The target is a sulfurtransferase from Gammaproteobacteria.

Target sequence: MTNQKEETVDEDILKHIAGEQETWSEEEAERIAREEGIQLTDDHWEVIRFLRDYYQEHGQPKYAREVLEALEERFAEKGGRKYLYQLFPKGPVNQGTRIAGLPHPLYTVDPSFGTAE

Starting minibinder sequence: HHYHLSPEELLVAENQAFDITARLEVILENPDELSEILKKFAKEQIEEFERLFGGSVEGQEYLEIFERMYEKALAQ

Here is the predicted structure of the unmutated complex.
Amino acid sequence: MTNQKEETVDEDILKHIAGEQETWSEEEAERIAREEGIQLTDDHWEVIRFLRDYYQEHGQPKYAREVLEALEERFAEKGGRKYLYQLFPKGPVNQGTRIAGLPHPLYTVDPSFGTAE
Amino acid sequence: HHYHLSPEELLVAENQAFDITARLEVILENPDELSEILKKFAKEQIEEFERLFGGSVEGQEYLEIFERMYEKALAQ
């Protein structure tokens, strides 16, 4: 308990300093998905990979609209927005970035923001 | 009685409203079993939106739109 307040660098902090951008893994994605009631299929993985590539190329987007529009364009032949919400019922951007280990777009409300109860 | 959102708050509200309306549009265009689970999440999103922005003029305007769409979705 009090150990968390020590300024002594522990192994987790050292991993962050060493650039732990790779802490996300497919196993972690599957764990998050299962907690949210989804079993990841090849179709899900296609979307997850697209989101990670998108963020690598563009950085953290400002607006969910930009990301959803990019997804709709990429997956238009499979059904666009309907297909994306079938794969990710909690939202292809919101749920998709969470499973993909990516920060939400800048101007979205974190589920923890303003939550009371 | 209601306040106005700051420019940054408005951007967040607009971003959330887009996601809510996008989901509601899918529901309205696709009356099937998928729409039941999407309705559940839409209700949750609307409730959180109201918690965050319902005290504002802009938030109330969005909530009227969401309520109209949600009621239409329930009727199908």

All structures and outcomes here are computed predictions, plausible but untested by experiment.

## Positions 8 and 15

Changing the binder from E to T at position 8 and N to V at position 15 makes predicted affinity fall sharply. Both original residues, on the first helix, touch target Y107, and N15 hydrogen-bonds to the backbone of target A64 and Y107. Valine's side chain cannot make those bonds, which may be why the mutant has no reliable pose.

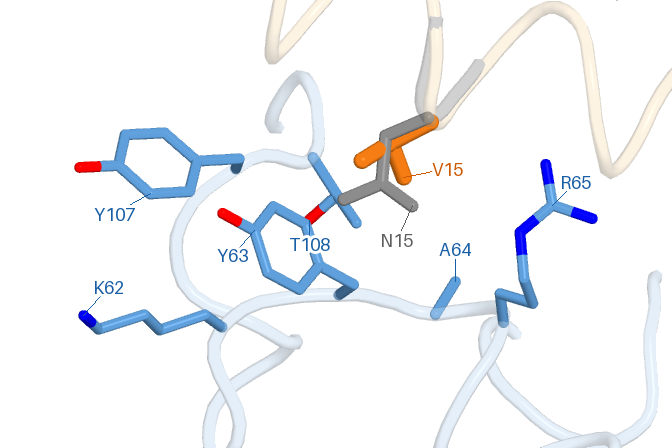
N to V at position 15, overlaid on the earlier pose near target Y63, A64 and Y107, with the old side chain gray, the new orange and target residues blue. Throughout, dashed lines are the polar contacts of just the one model drawn; a bond that most other predictions lack is treated as absent in the text.

## Positions 11 and 34

The mutant with L to E at position 11 and L to Y at position 34 scores below the starting design. Binder E11 keeps leucine's contact with target Y107 and adds a hydrogen bond to target Y63, while position 34 still meets target Q86. Burying a charge among aromatic rings may cost more than that bond returns.

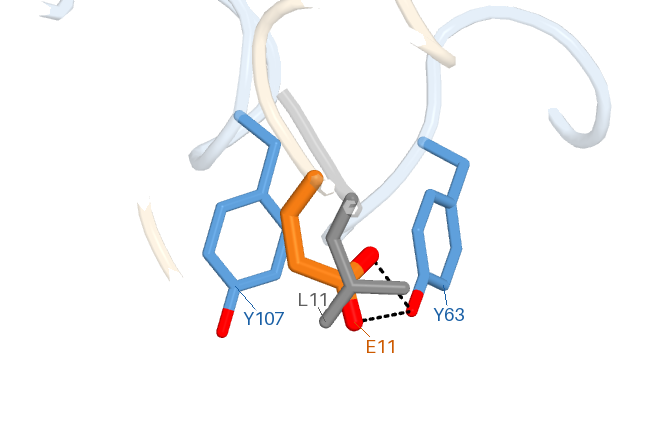
L to E at position 11, beside target Y63 and Y107.

## Positions 19 and 41

Together, D to E at position 19 and F to H at position 41 are predicted to boost binding greatly, and both are carried forward. The longer acid trades a hydrogen bond to target Y85 for packing against target A64. Histidine lies against target P89 and K90, as phenylalanine does. The changed contact points to position 19, though neither replacement is isolated.

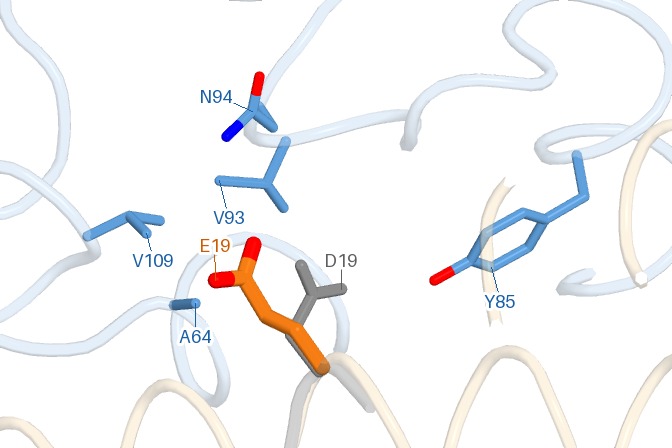
D to E at position 19, among target A64, Y85, V93 and N94.

## Position 30

N to D at position 30 scores level with the best design so far and is not kept. This binder loop residue already touches target K82. Aspartate adds a salt bridge and a backbone hydrogen bond there, perhaps worth little in competition with water.

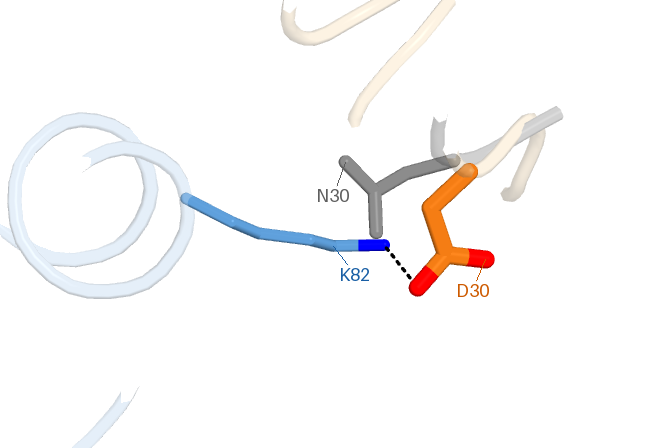
N to D at position 30, beside target K82.

## Positions 8 and 18

With E to D at position 8 and F to W at position 18, the mutant is predicted to bind more weakly. The shorter acid loses a glancing contact with target Y107. Tryptophan meets target A64, R65 and L68 just as phenylalanine does, so its bulk finds no new partner; the contacts leave the loss unexplained.

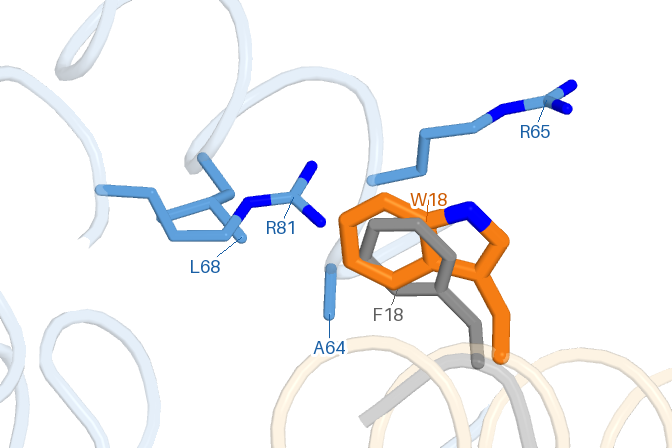
F to W at position 18, with target A64, R65 and L68.

## Positions 15 and 37

Predicted affinity falls steeply with N to I at position 15 and I to F at position 37. The binder shifts, and position 15 exchanges its hydrogen bonds to the target backbone for contacts with target I17, H104 and T108. Position 37 loses target P89. Either change could contribute.

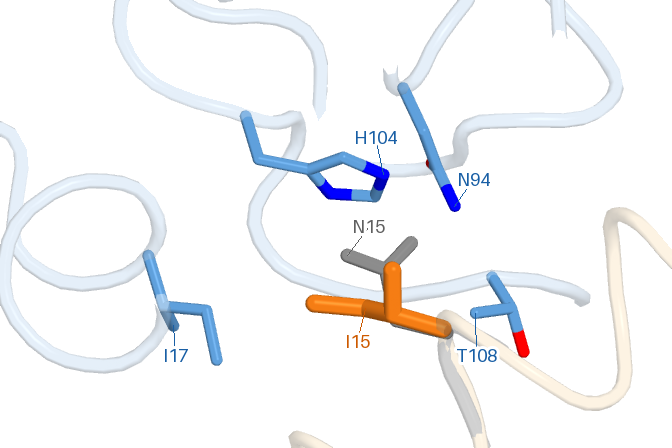
N to I at position 15 near target I17, H104 and T108, with the old binder overlaid on the new pose.

## Position 65

I to E at position 65 leaves predicted affinity essentially unchanged, and isoleucine stays. Neither side chain, on the binder's third helix, holds a contact with the target. A new hydrogen bond from binder Q16 to the backbone of target T108 brings no evident benefit.

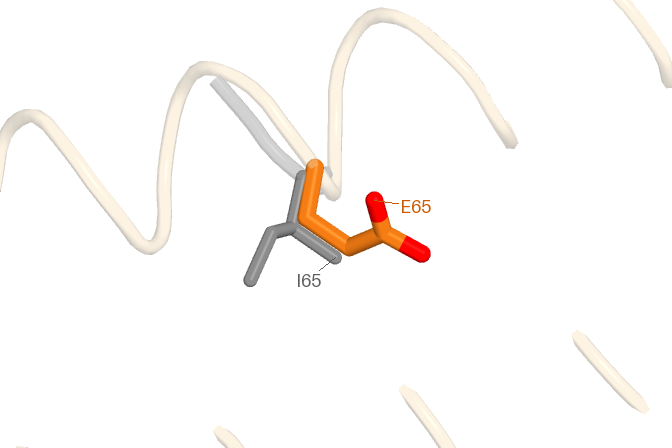
I to E at position 65, with no target residue near enough to draw.

## Positions 18 and 41

The mutant combining F to Y at position 18 and H to Y at position 41 scores about the same as the best design so far and is set aside. Binder Y18 keeps target R65 and L68, loses A64 and hydrogen-bonds to R81, possibly an even trade. Position 41 still rests against target P89 and K90.

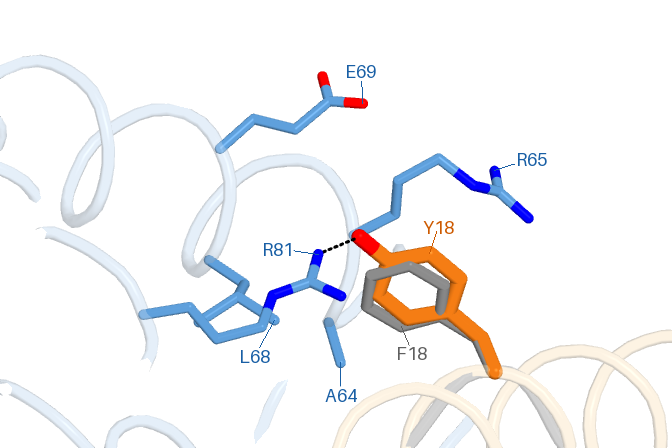
F to Y at position 18, with target R65, L68 and R81.

## Positions 33 and 52

Predicted binding holds steady with E to H at position 33 and L to K at position 52, and neither is kept. On the binder's second helix, position 33 loses a salt bridge to target K82 and position 52 a faint contact with target V109. Neither interaction seems essential.

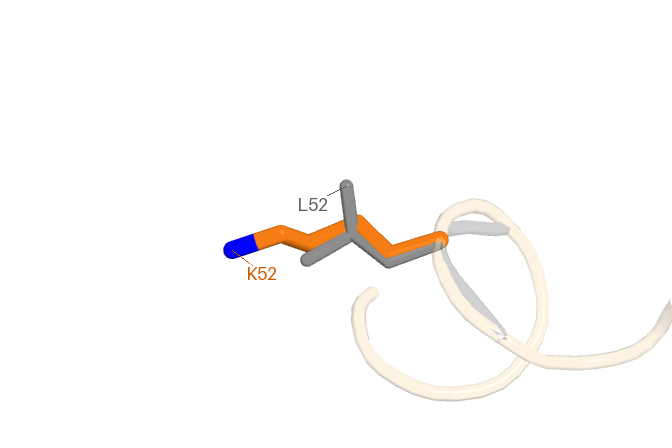
L to K at position 52, with the old binder overlaid on the new pose and no target residue within drawing range.

## Position 41

On its own, H to Y at position 41 makes no appreciable difference to predicted affinity, so histidine remains. Both rings cover target P89 and K90. This also suggests that tyrosine at position 18 is roughly neutral in the earlier pair.

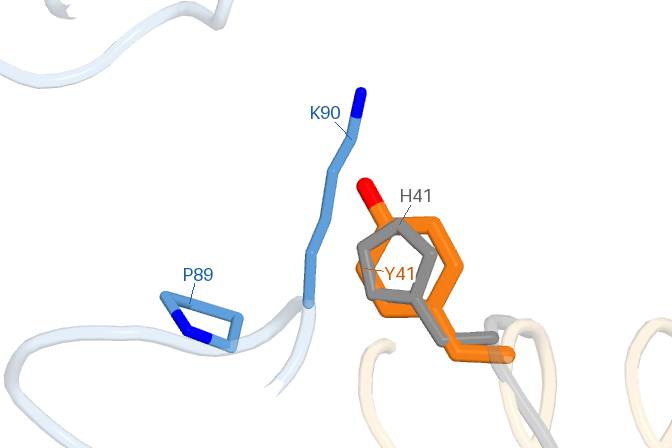
H to Y at position 41, beside target P89 and K90.

## Positions 15 and 34

N to Y at position 15 with L to Q at position 34 is predicted to diminish binding severely. Binder Q34 hydrogen-bonds to target Q86, which leucine simply touches. The pose shifts, and binder Y15 leaves target A64 and Y107 to bond with target H16, N94 and R98. The ring is probably too large for asparagine's site, and its new bonds apparently do not compensate.

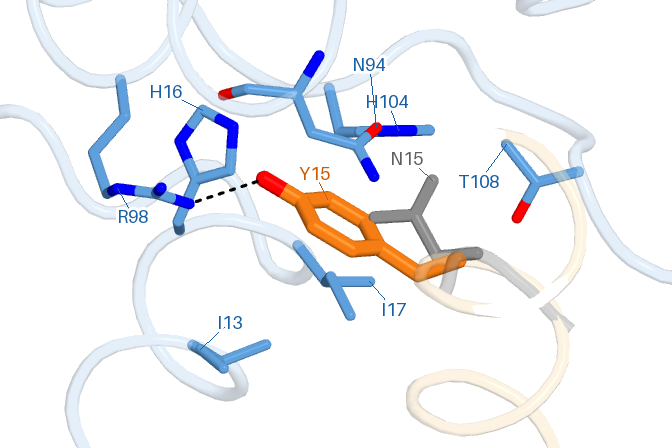
N to Y at position 15 near target H16, N94 and R98, with the old binder overlaid on the new pose.

## Positions 8 and 38

With E to D at position 8 and L to F at position 38, the mutant scores far below the best design so far. Position 8 gives up only a marginal contact with target Y107. Position 38 keeps target Y85 but moves from P89 to Q86, which binder L34 loses. The ring may crowd the second helix against the target.

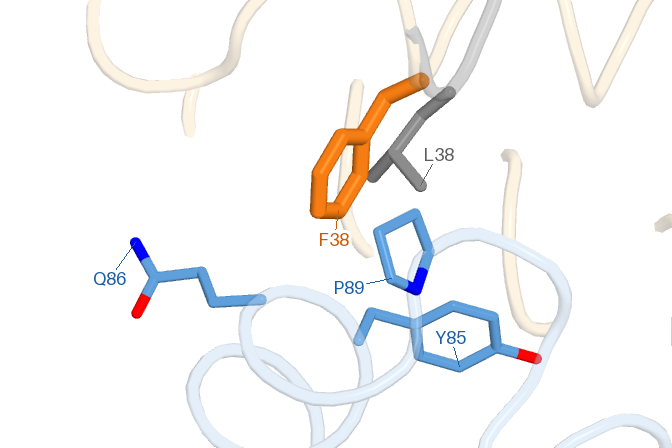
L to F at position 38, with target Y85, Q86 and P89.

## Position 23

The mutant with R to M at position 23 is predicted to bind more tightly and becomes the best design so far. Arginine, on the first helix, lies against target Y85 and hydrogen-bonds to the backbone of target P89 and K90. Methionine gives up those bonds and nestles against Y85 and K90. A flexible nonpolar chain plausibly suits the tyrosine ring and lysine's hydrocarbon stem, without the cost of burying a charge.

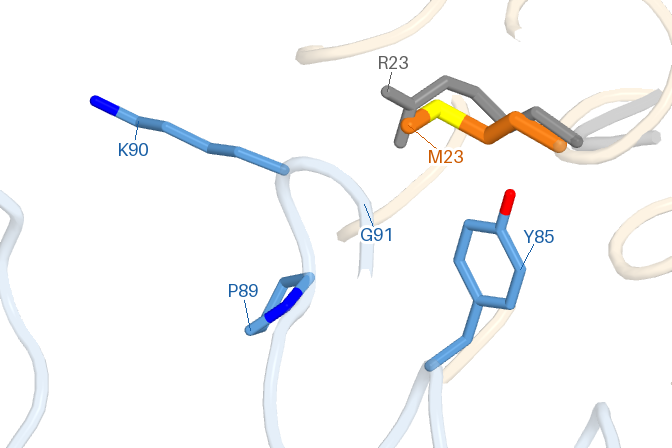
R to M at position 23, among target Y85, P89 and K90.

## Positions 8 and 34

Predicted affinity falls with E to D at position 8 and L to R at position 34. Neither acid at position 8 engages the target, whereas arginine loses leucine's contact with target Q86. Repulsion from nearby target K82 could contribute, though the replacements are not separated.

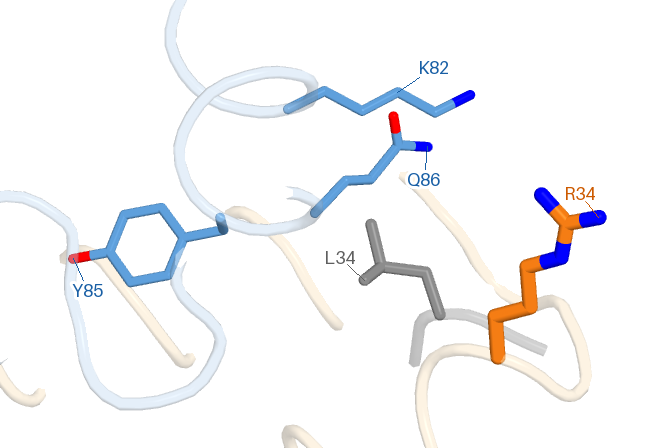
L to R at position 34, near target K82, Y85 and Q86.

## Positions 2 and 12

H to F at position 2 together with V to A at position 12 is predicted to boost binding, and both are carried forward. Position 2 has no lasting target contact either way, and alanine loses valine's contact with target Y107. Binder N15 also leaves Y107 but gains a hydrogen bond to the backbone of target K62, while binder E19 gains one to target H104. The smaller side chain may let the first helix settle differently, but the credit belongs to the pair.

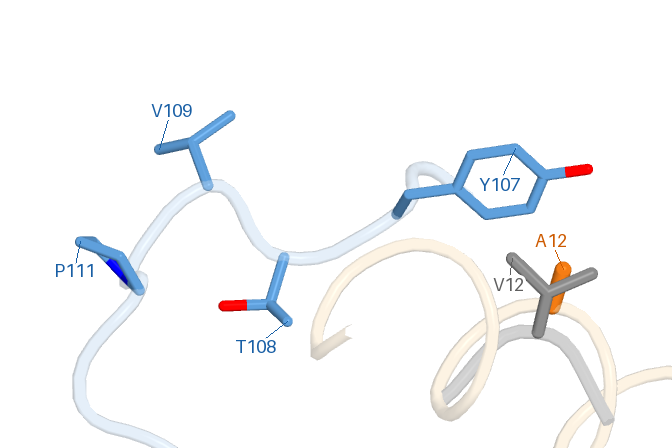
V to A at position 12, near target Y107, T108 and V109.

## Position 11

L to I at position 11 scores on a par with the best design so far, and leucine stays. Leucine reaches target K62, Y63, L106, Y107 and T108, while isoleucine retains only Y63 and L106. Nonpolar contact with those residues may be enough.

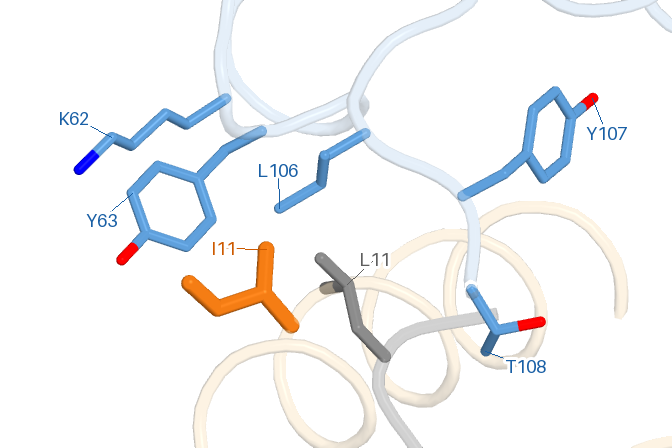
L to I at position 11, among target Y63, L106 and Y107.

## Positions 15 and 30

The mutant carrying N to M at position 15 and N to F at position 30 is predicted to bind much more weakly. Position 15 loses its hydrogen bonds to the backbone of target K62 and A64, moving to target N94 and T108 as the pose shifts. Position 30 loses target K82. Asparagine's small amide at position 15 again looks like the anchor, although it is never replaced alone.

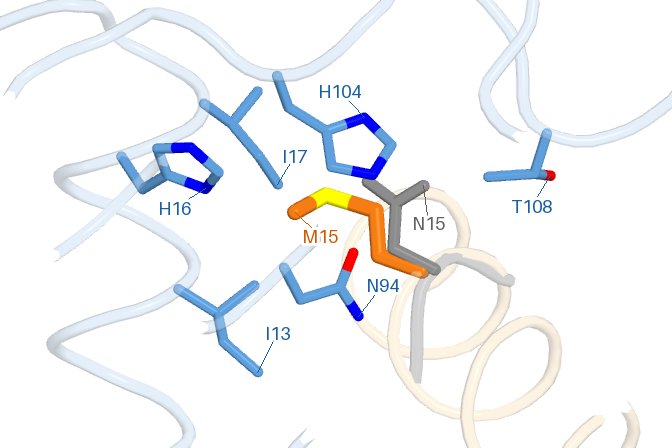
N to M at position 15 near target N94 and T108, with the old binder overlaid on the new pose.

## Positions 19 and 23

With E to D at position 19 and M to R at position 23, both returns to the starting residues, predicted affinity falls sharply. Binder E19 fits against target A64, V93, N94 and H104, hydrogen-bonding to H104 and the N94 backbone. Aspartate instead bonds to target Y85 and N94, while arginine regains its bonds to the backbone of target P89 and K90. The pose shifts, and binder N15 loses target K62. The fall exceeds the earlier gain from methionine alone, suggesting that glutamate's reach matters too.

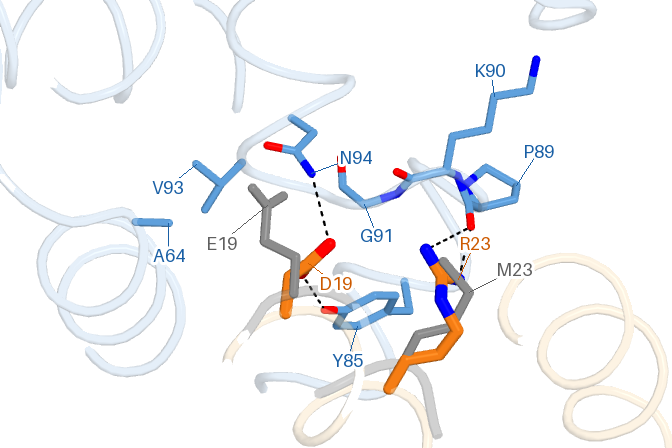
E to D at position 19 and M to R at position 23, with target A64, Y85, K90 and N94.

## What this target wants

The best design overall scores far above the start. It carries H to F at position 2, V to A at position 12, D to E at position 19, R to M at position 23 and F to H at position 41.

Final sequence: HFYHLSPEELLAAENQAFEITAMLEVILENPDELSEILKKHAKEQIEEFERLFGGSVEGQEYLEIFERMYEKALAQ

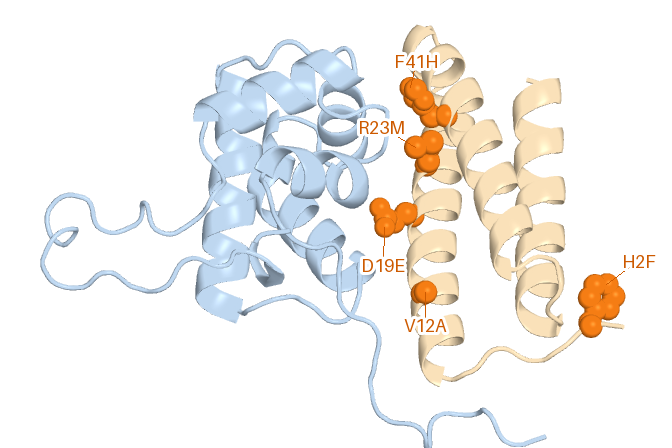
The final complex, with the target pale blue, the binder pale orange and side chains that differ from the start as orange spheres.

The predictions favor an interface carried mainly by the binder's first helix. Its polar anchors are asparagine at position 15, bonding to the backbone of target K62 and A64, and glutamate at 19, reaching target N94 and H104. Around them, the preferred side chains are leucine or isoleucine at 11 against target Y63 and L106, phenylalanine or tyrosine at 18 against target R65 and L68, and methionine at 23 against target Y85 and K90. Alanine at 12 is favored in company with phenylalanine at 2.

On the second helix, the predictions favor leucines at 34 and 38 along the target's K82 to P89 stretch, and histidine or tyrosine at 41 over target P89 and K90. Adding or removing a salt bridge to target K82 appears to matter little.

The predictions argue most consistently against hydrophobic or bulky residues at binder position 15. Also disfavored are the return to D19 with R23, an acid at 11, larger rings at 18 or 38, and arginine at 34, though each of these warnings comes from paired replacements.